Design review: an antibody Fv against the antibiotic biosynthesis monooxygenase of Apibacter adventoris

The surface covered here is mostly helical, with a neighboring strand and short loops completing it. Greasy side chains supply much of the contact area, while acidic, amide and lysine side chains offer charge and hydrogen bonds. The binder is an antibody Fv that lays both its heavy chain (H:) and its light chain (L:) across this surface. The target is an antibiotic biosynthesis monooxygenase; the sequence shown may be one domain of it.

Target sequence: MTELKIIATLIIKNGYNREFEEILHFIADESRKESGNISYEIHQDIKNPLKFLILETWKSQEAINEHNLTLHFKKFTDSIKNKIDMLQIDIIKKIY

Starting design: VH: EVQLLESGGDLIQPGGSLRLSCAASGVNIGETYFSWVRQAPGKGLEWVSIITTSGLENYADSVKGRFTISRDNSKNTLYLQMHSLRAEDTAVYYCARLNNYMSLDVWGKGTTVTVSS VL: DIVMTQSPSFLSASVGDRVTITCRASQGVYDNLAWYQQKPGKAPKLLIQAASERASGVPSRFSGSGSGTEFTLTISSLQPEDFATYYCQQVFAPPSTFGQGTKVEIK

Backbone model:
């Protein structure tokens, strides 16, 4: 199985920072409990406080597929609806 | 060649129970993800349930608490146990295999469940 | 729930026509989008996965494009065997959801 990383970039709508940080803490805490998760880290852009990056490392594609089927993932996607301007997801593997 | 064959569809009264089976060949039922998808007469497709290789189960809201997906690795068979059946559960029920893209790449031919008084 | 809306719901076309079907998601699903073909009385058949990858054995006249919230299935030159109903499905988040379908009929 090949380890995979995810870079999720989010730009939130103005006025939602406190609520969004709570949502991010929740998804991070629950995701770290999954046996397929290696790491799950929340980052904020140092210049744009509305821009967040989630840096994730998973054991395999199967681990990611299972993560996407969890209740906490569904709660996350439901909670961010109408609170974000952009979501971009890159699934990548280490090559060097 | 992977093949899936559903059985157990029947005519049943509202409130009744029914168990659907999906016999798999060419794949071990425990090695990939499987779903039930249904289609009411003249309507579109509706996802019903999924079971993962680790045994994680997920359900559509319309069936949650009434339907249970399961498998028996020794019989290489997937099941959908249905309780408290309603008229709106009337449909052709398909079992289907998921690939690594979470897409349904193998489908059975379907089994028909009719719920009417 | 993520709502998938297909356009058009119905279209009439001739053999040889270029056909385009659109699927819109109520929120971003990245490339987690599949397309299926279903003929009357038959189970659906996977055509496209990951928004743009043809499934094994699917003719090259079928192509998928798009990401995020807007997706397109294109049949470059419609053949007699392509008259069917087409469905999109998001596979990003539970519950997985299908579009309402697009029926393609012979003119």
């Amino acid at each position: 199985m090949t380890e995979l990383k995810i870079i999720a970039t989010l730009i939130i709508k103005n006025g939602y920072n406190r609520e969004f940080e709570e949502i991010l803490h929740f998804i991070a805490d629950e995701s770290r409990k999954e046996s397929g998760n290696i790491s799950y880290e929340i980052h904020q852009d140092i210049k744009n406080p509305l821009k967040f990056l989630i840096l994730e490392t998973w054991k395999s594609q199967e681990a990611i597929n299972e993560h996407n089927l969890t209740l906490h993932f569904k709660k996350f996607t439901d909670s961010i609806k109408n609170k974000i301007d952009m979501l971009q997801i890159d699934i990548i593997k280490k090559i060097y | 060649e992977v093949q899936l064959l559903e059985s157990g569809g029947d005519l049943i009264q509202p409130g009744g129970s029914l168990r659907l089976s999906c016999a798999a060949s060419g794949v071990n039922i425990g090695e990939t993800y499987f779903s039930w998808v249904r289609q009411a007469p003249g309507k579109g497709l509706e996802w019903v349930s999924i079971i993962t290789t680790s045994g994680l189960e997920n359900y559509a809201d319309s069936v949650k608490g009434r339907f249970t997906i399961s498998r028996d690795n020794s019989k290489n068979t997937l099941y959908l146990q249905m309780h408290s059946l309603r008229a709106e559960d009337t449909a052709v029920y398909y079992c289907a295999r998921l690939n690594n893209y979470m897409s349904l790449d193998v489908w059975g031919k379907g089994t028909t469940v009719t719920v009417s008084s | 729930d993520i709502v998938m809306t297909q356009s058009p719901s119905f279209l009439s076309a001739s053999v040889g026509d270029r056909v385009t079907i659109t699927c819109r998601a109520s929120q971003g699903v990245y490339d987690n989008l599949a397309w299926y073909q279903q003929k009357p009385g038959k189970a659906p058949k996977l055509l496209i996965q990951a928004a743009s990858e043809r499934a094994s054995g699917v003719p090259s006249r079928f192509s998928g494009s798009g990401s995020g919230t807007e997706f397109t299935l294109t049949i470059s030159s419609l053949q007699p065997e392509d008259f069917a109903t087409y469905y999109c499905q998001q596979v990003f988040a539970p519950p997985s959801t299908f579009g309402q379908g697009t029926k393609v009929e012979i003119k």

Binder residues are numbered sequentially along each chain. Structures and outcomes alike are computed, not measured: the binding effects described are plausible, but they remain predictions.

In the starting model, the heavy chain works around target residues E62, N65, E66 and L69. H:Y33 hydrogen-bonds to the backbone of E62 and packs against N65 and L69; H:I50, H:L56 and H:M102 also pack on L69. The light chain takes the other side, where L:F92 lies against F73, T77 and I89, L:Y30 meets I89, and L:D1 forms a salt bridge with K74. The starting design is the first running best.

1. Trial 1 makes the mutation H:T52K, which is predicted to impair binding severely, so the starting design stays the running best. H:T52 sits in CDR-H2 and only grazes target residues E66 and L69. The model offers no reliable placement for the lysine. Its positive charge might be expected to suit E66, so charge does not explain the loss; the greater length of the side chain may be the problem.

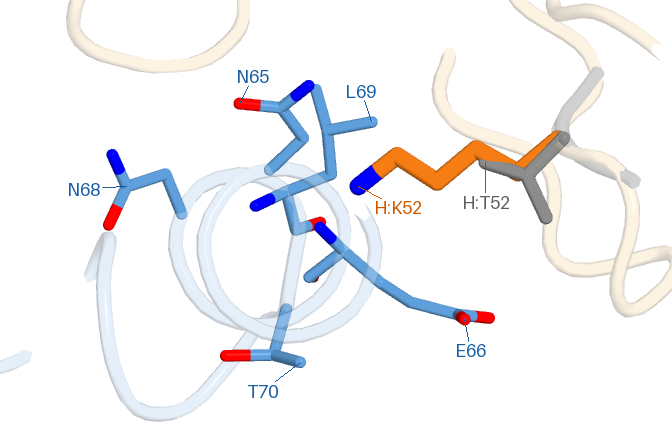
Close-up of H:T52K laid onto the earlier design's pose, with the old side chain gray, the new one orange and target residues N65, E66, N68, L69 and T70 blue. Only one of the repeated predictions is pictured each time, with dashes for its possible hydrogen bonds; the text counts only contacts that most of the models share.

2. Trial 2 combines L:Y30E/L:F92I, and the pair scores far below the running best, which is kept. L:Y30, in CDR-L1, hydrogen-bonds to the backbone of I89 and packs on it; L:F92, in CDR-L3, packs on F73, T77 and I89. Neither replacement is placed with confidence. The pair gives up two aromatic rings beside greasy target residues, a plausible cause, but this trial cannot divide the blame.

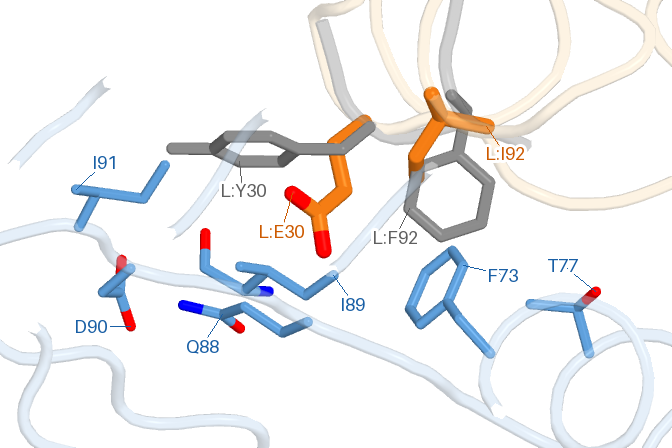
Close-up of L:Y30E/L:F92I laid onto the earlier design's pose, with target residues F73, T77, Q88, I89, D90 and I91.

3. Trial 3 tests L:F92M alone. It is predicted to impair binding by a wide margin, and the running best is unchanged. The phenylalanine packs on F73, T77 and I89, whereas the methionine has no dependable position in the model. Methionine is also greasy, so hydrophobicity alone seems insufficient here; the flat aromatic ring may be what matters.

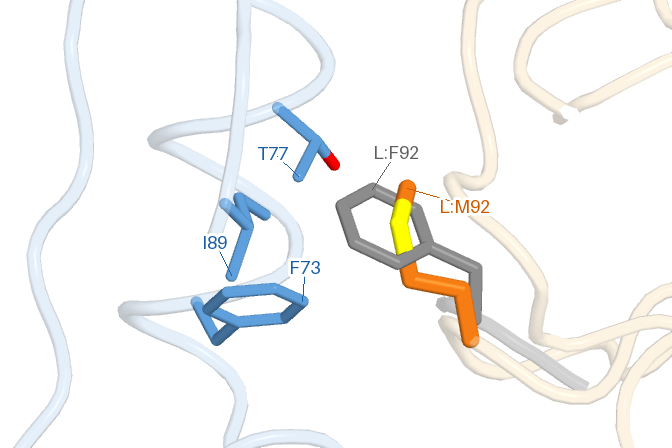
Close-up of L:F92M laid onto the earlier design's pose, with target residues F73, T77 and I89.

4. Trial 4 joins H:S54E/H:L56V in CDR-H2. The result falls far below the running best, and neither mutation is carried forward. H:S54 hydrogen-bonds to E66, and H:L56 packs on E66 and L69. The new contacts cannot be trusted. Placing a glutamate near the acidic E66 probably invites repulsion, while valine is smaller than leucine; the pair does not show how much each contributes.

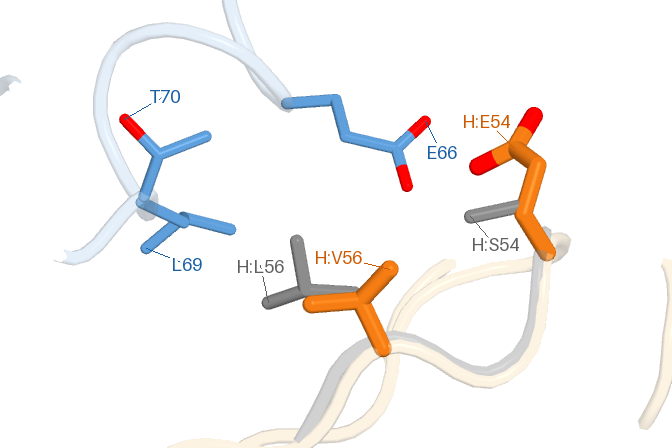
Close-up of H:S54E/H:L56V laid onto the earlier design's pose, with target residues E66, L69 and T70.

5. In trial 5 the mutation is H:T52Y, and a large loss is predicted, leaving the running best in place. The threonine makes only slight contact with E66 and L69. The tyrosine is not confidently placed, so its contacts cannot account for the loss. Like the lysine tried here before, it is much larger than threonine, which hints at limited room.

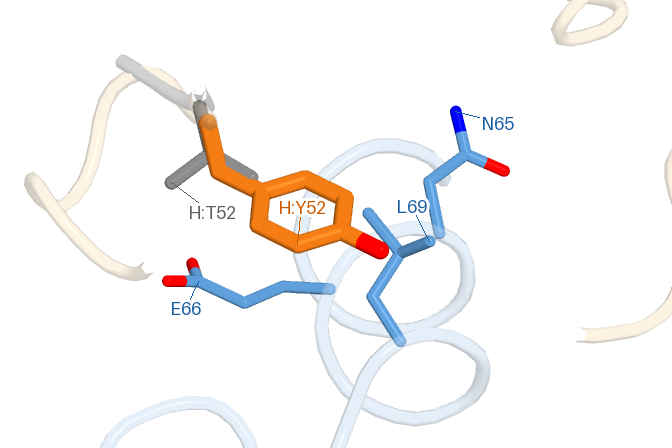
Close-up of H:T52Y laid onto the earlier design's pose, with target residues N65, E66 and L69.

6. Trial 6 introduces L:F92L, which scores far below the running best and is not kept. Phenylalanine's packing on F73, T77 and I89 is replaced by a leucine whose position the model leaves uncertain. Leucine is greasy but has no ring, and its result fits the inference that this site favors an aromatic side chain.

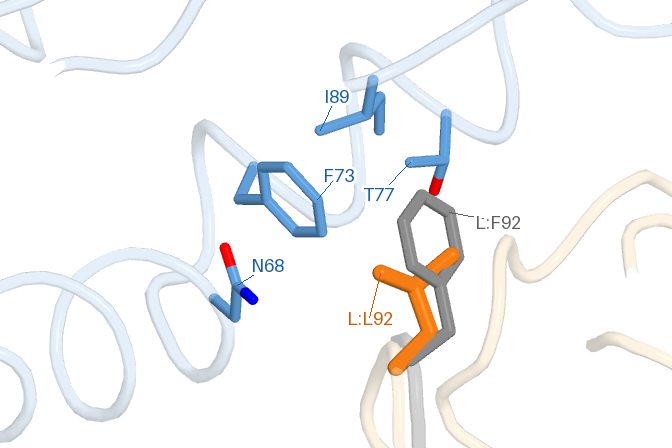
Close-up of L:F92L laid onto the earlier design's pose, with target residues N68, F73, T77 and I89.

7. Trial 7 makes H:N100I in CDR-H3. Binding is predicted to suffer greatly, and the running best stands. The contact at H:N100 is a hydrogen bond from its own backbone to N65, which a new side chain need not remove. No reliable pose shows whether it survives. Exchanging a polar side chain for a greasy, branched one may disturb the loop, but the contacts do not establish this.

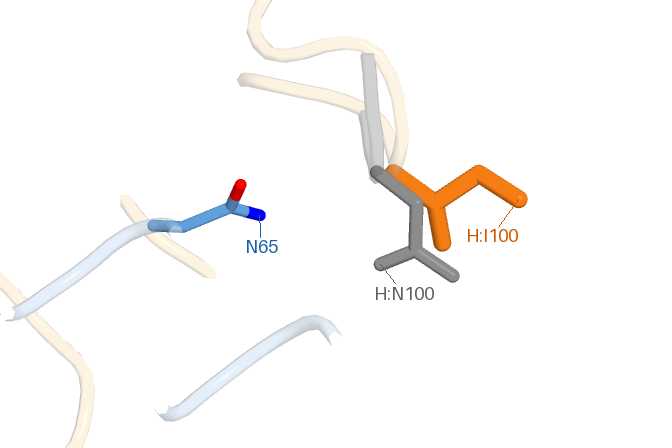
Close-up of H:N100I laid onto the earlier design's pose, with target residue N65.

8. Trial 8 tries H:N58R and is predicted to impair binding, a clear loss though a less severe one than those before it. The running best is retained. The side chain of H:N58, in CDR-H2, hydrogen-bonds to the backbone of L69. Arginine can also form hydrogen bonds, but it is longer and charged, and may not fit the same role; its modelled placement is too uncertain to settle the point.

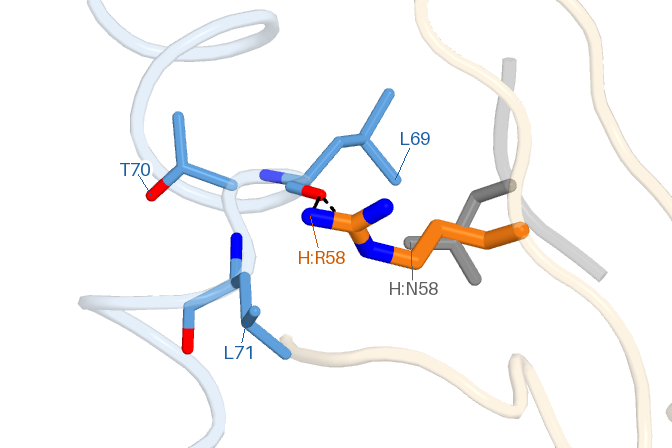
Close-up of H:N58R, with target residues L69, T70 and L71.

9. Trial 9 returns to H:S54E, this time alone. It scores far below the running best, which again carries on. Serine is small and neutral and hydrogen-bonds to E66. Glutamate brings a negative charge toward that acidic residue, so repulsion is the likely reason, although the model gives no firm pose. The mutation is predicted to be harmful even without H:L56V.

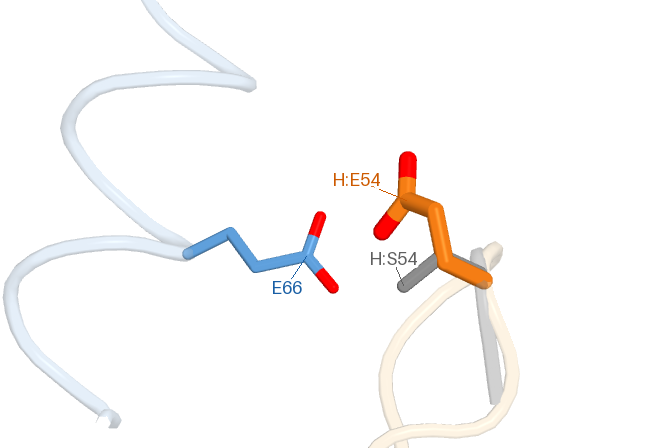
Close-up of H:S54E laid onto the earlier design's pose, with target residue E66.

10. Trial 10 places L:P94L in CDR-L3, with a large predicted loss of binding; the proline stays in the running best. L:P94 packs on L69 and K74. Leucine is greasy too, but its position is unresolved. Proline is the more rigid residue, so losing that stiffness may unsettle the loop, a possibility the contacts cannot confirm.

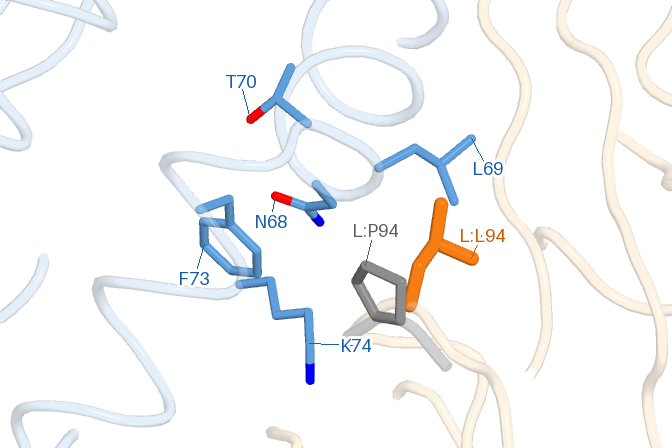
Close-up of L:P94L laid onto the earlier design's pose, with target residues N68, L69, T70, F73 and K74.

11. Trial 11 tests H:T52L, which is predicted to impair binding strongly and leaves the running best untouched. Threonine's light contact with E66 and L69 gives way to a leucine without a credible placement. Charged, aromatic and greasy replacements have now all fared badly here, and all are larger than threonine, so size is the simplest shared explanation.

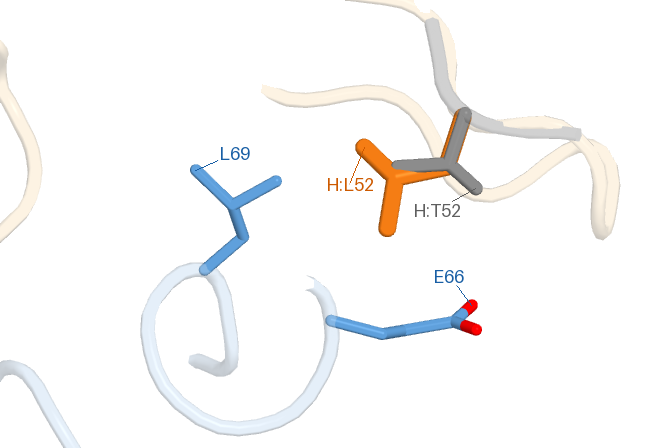
Close-up of H:T52L laid onto the earlier design's pose, with target residues E66 and L69.

12. Trial 12 makes L:F92W, which is predicted to improve binding and becomes the new running best. The tryptophan is confidently placed and packs on F73, T77 and I89, the same three target residues that phenylalanine touched. It keeps the aromatic character and adds size, which probably lets it cover more of this greasy patch.

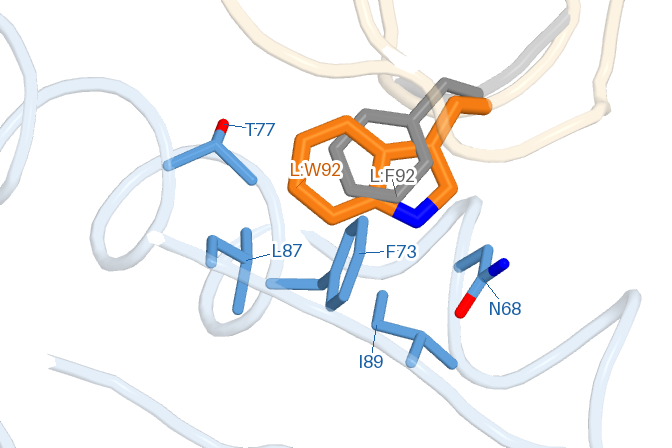
Close-up of L:F92W, with target residues N68, F73, T77, L87 and I89.

13. Trial 13 builds on L:W92 with L:Y30L/L:P94N. The pair scores far below the running best, and both mutations are dropped. In this background L:Y30 packs on I89 and L:P94 on L69, while neither replacement has a trustworthy pose. Leucine lacks tyrosine's ring, and asparagine is more polar and less rigid than proline. Either change could be responsible.

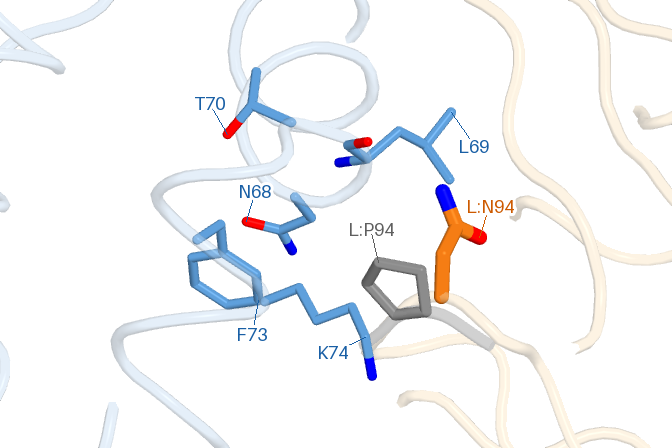
Close-up of L:P94N laid onto the earlier design's pose, with target residues N68, L69, T70, F73 and K74.

14. Trial 14 pairs H:Y33H/H:S54A, and binding is predicted to be much impaired; the running best remains the design with L:W92. H:Y33, in CDR-H1, hydrogen-bonds to the backbone of E62 and packs on N65 and L69, while H:S54 hydrogen-bonds to E66. Alanine's side chain cannot make such a bond, and histidine is smaller and more polar than tyrosine. Both may hurt, but the new poses are unclear and the effects are not separated.

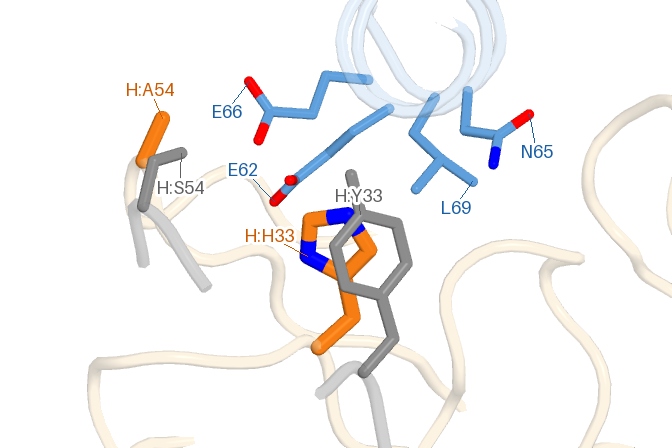
Close-up of H:Y33H/H:S54A, with target residues E62, N65, E66 and L69.

15. Trial 15 combines H:L56M/L:Y30Q. It scores above the running best and replaces it, carrying both mutations forward. H:L56 packs on L69 and T70; H:M56 packs on E66 and L69. L:Q30 still packs on I89, as the tyrosine did, and L:Q27 newly packs on K81. Methionine's flexibility may suit its site, but the gain belongs to the pair and cannot be assigned to either mutation.

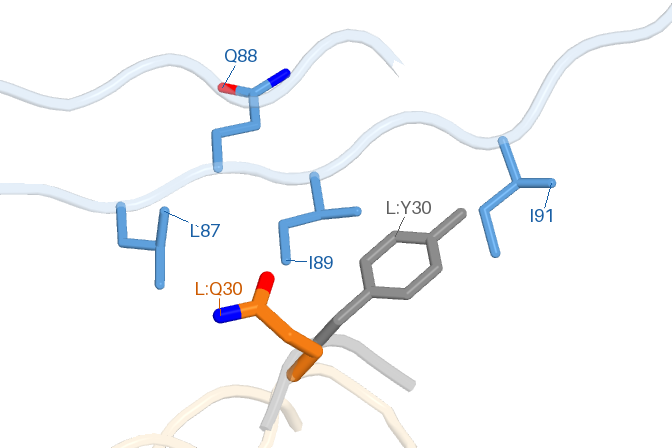
Close-up of L:Y30Q, with target residues L87, Q88, I89 and I91.

16. Trial 16 makes H:Y33F, which is predicted to improve binding and becomes the running best. The tyrosine's hydrogen bond to the backbone of E62 disappears, but the phenylalanine packs on E62, N65, E66 and L69, where tyrosine packed only on E62 and N65. The broader packing of a less polar ring probably outweighs the lost bond.

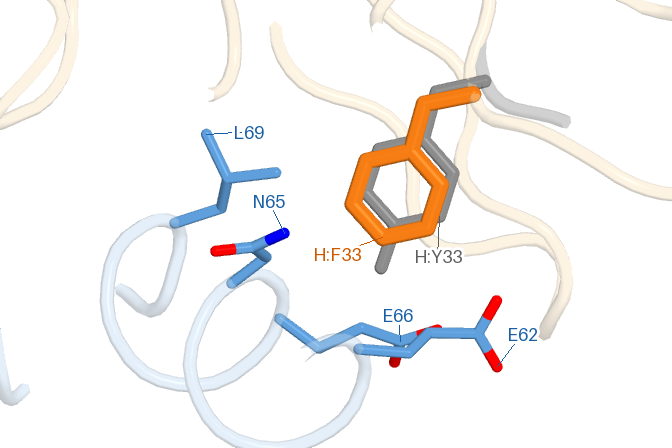
Close-up of H:Y33F, with target residues E62, N65, E66 and L69.

17. Trial 17 tests H:T52S/L:Q30F. The pair is predicted to impair binding, a plain loss, so the running best is kept. H:S52 retains threonine's hydrogen bond to E66 and its packing there. L:Q30 hydrogen-bonds to the backbone of L87 and packs on I89; L:F30 gives up that bond but packs on L87, Q88 and I89, while L:W92 loses its contact with L87. The lost bond may matter, though the pair leaves the cause open.

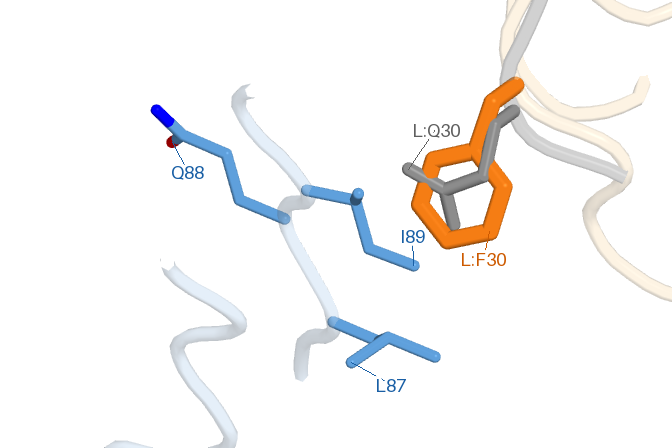
Close-up of L:Q30F, with target residues L87, Q88 and I89.

The overall best is the design from trial 16. It carries L:F92W, H:L56M, L:Y30Q and H:Y33F, and is predicted to bind far better than the starting design.

Final design: VH: EVQLLESGGDLIQPGGSLRLSCAASGVNIGETFFSWVRQAPGKGLEWVSIITTSGMENYADSVKGRFTISRDNSKNTLYLQMHSLRAEDTAVYYCARLNNYMSLDVWGKGTTVTVSS VL: DIVMTQSPSFLSASVGDRVTITCRASQGVQDNLAWYQQKPGKAPKLLIQAASERASGVPSRFSGSGSGTEFTLTISSLQPEDFATYYCQQVWAPPSTFGQGTKVEIK

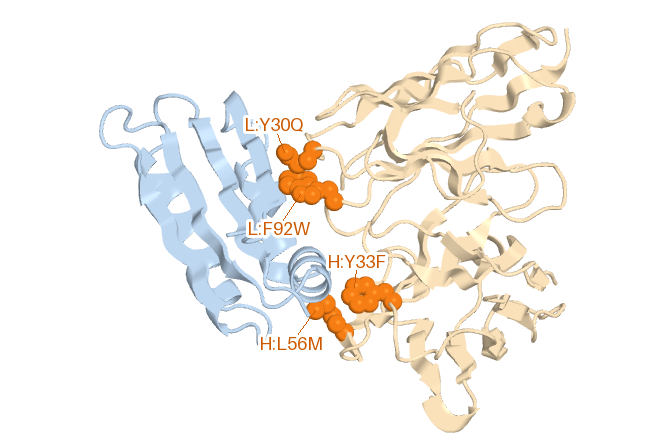
The whole final complex, with the target pale blue, the binder pale orange and the side chains that differ from the start shown as orange spheres.

What this target wants from a binder, as far as the predictions show, is aromatic packing at two sites, joined by small or polar side chains that hydrogen-bond around them. Position L:92 gives the clearest lesson. Tryptophan is favored over phenylalanine against F73 and T77, while methionine and leucine alone fare far worse, so a greasy side chain without a ring is best avoided. At H:33, phenylalanine is favored over tyrosine beside E62, N65, E66 and L69; histidine fails there only in company with H:S54A, so its own effect is unknown.

Near the acidic E62 and E66, the predictions favor small, neutral hydrogen-bonding residues. H:T52, H:T53 and H:S54 fill this role in the final model. Glutamate at H:54 should be avoided, and so should the large replacements tried at H:52. Serine at H:52 keeps the contacts, but was tested only alongside L:Q30F. H:N58, bonded to the backbone of L69, is preferred to arginine.

L69 is a shared greasy anchor, met by H:I50, H:M56, H:M102 and L:P94. Methionine at H:56 and glutamine at L:30 arrive together, so each is supported only as part of that pair. L:P94 is best left alone: leucine is predicted to be harmful, and asparagine fails in combination. H:N100 also merits keeping, although its backbone contact does not explain why isoleucine does so poorly. At the edge, L:D1 pairs with K74 and L:Q27 bonds to the backbone of T77; neither was varied, so their importance is inferred from the model alone.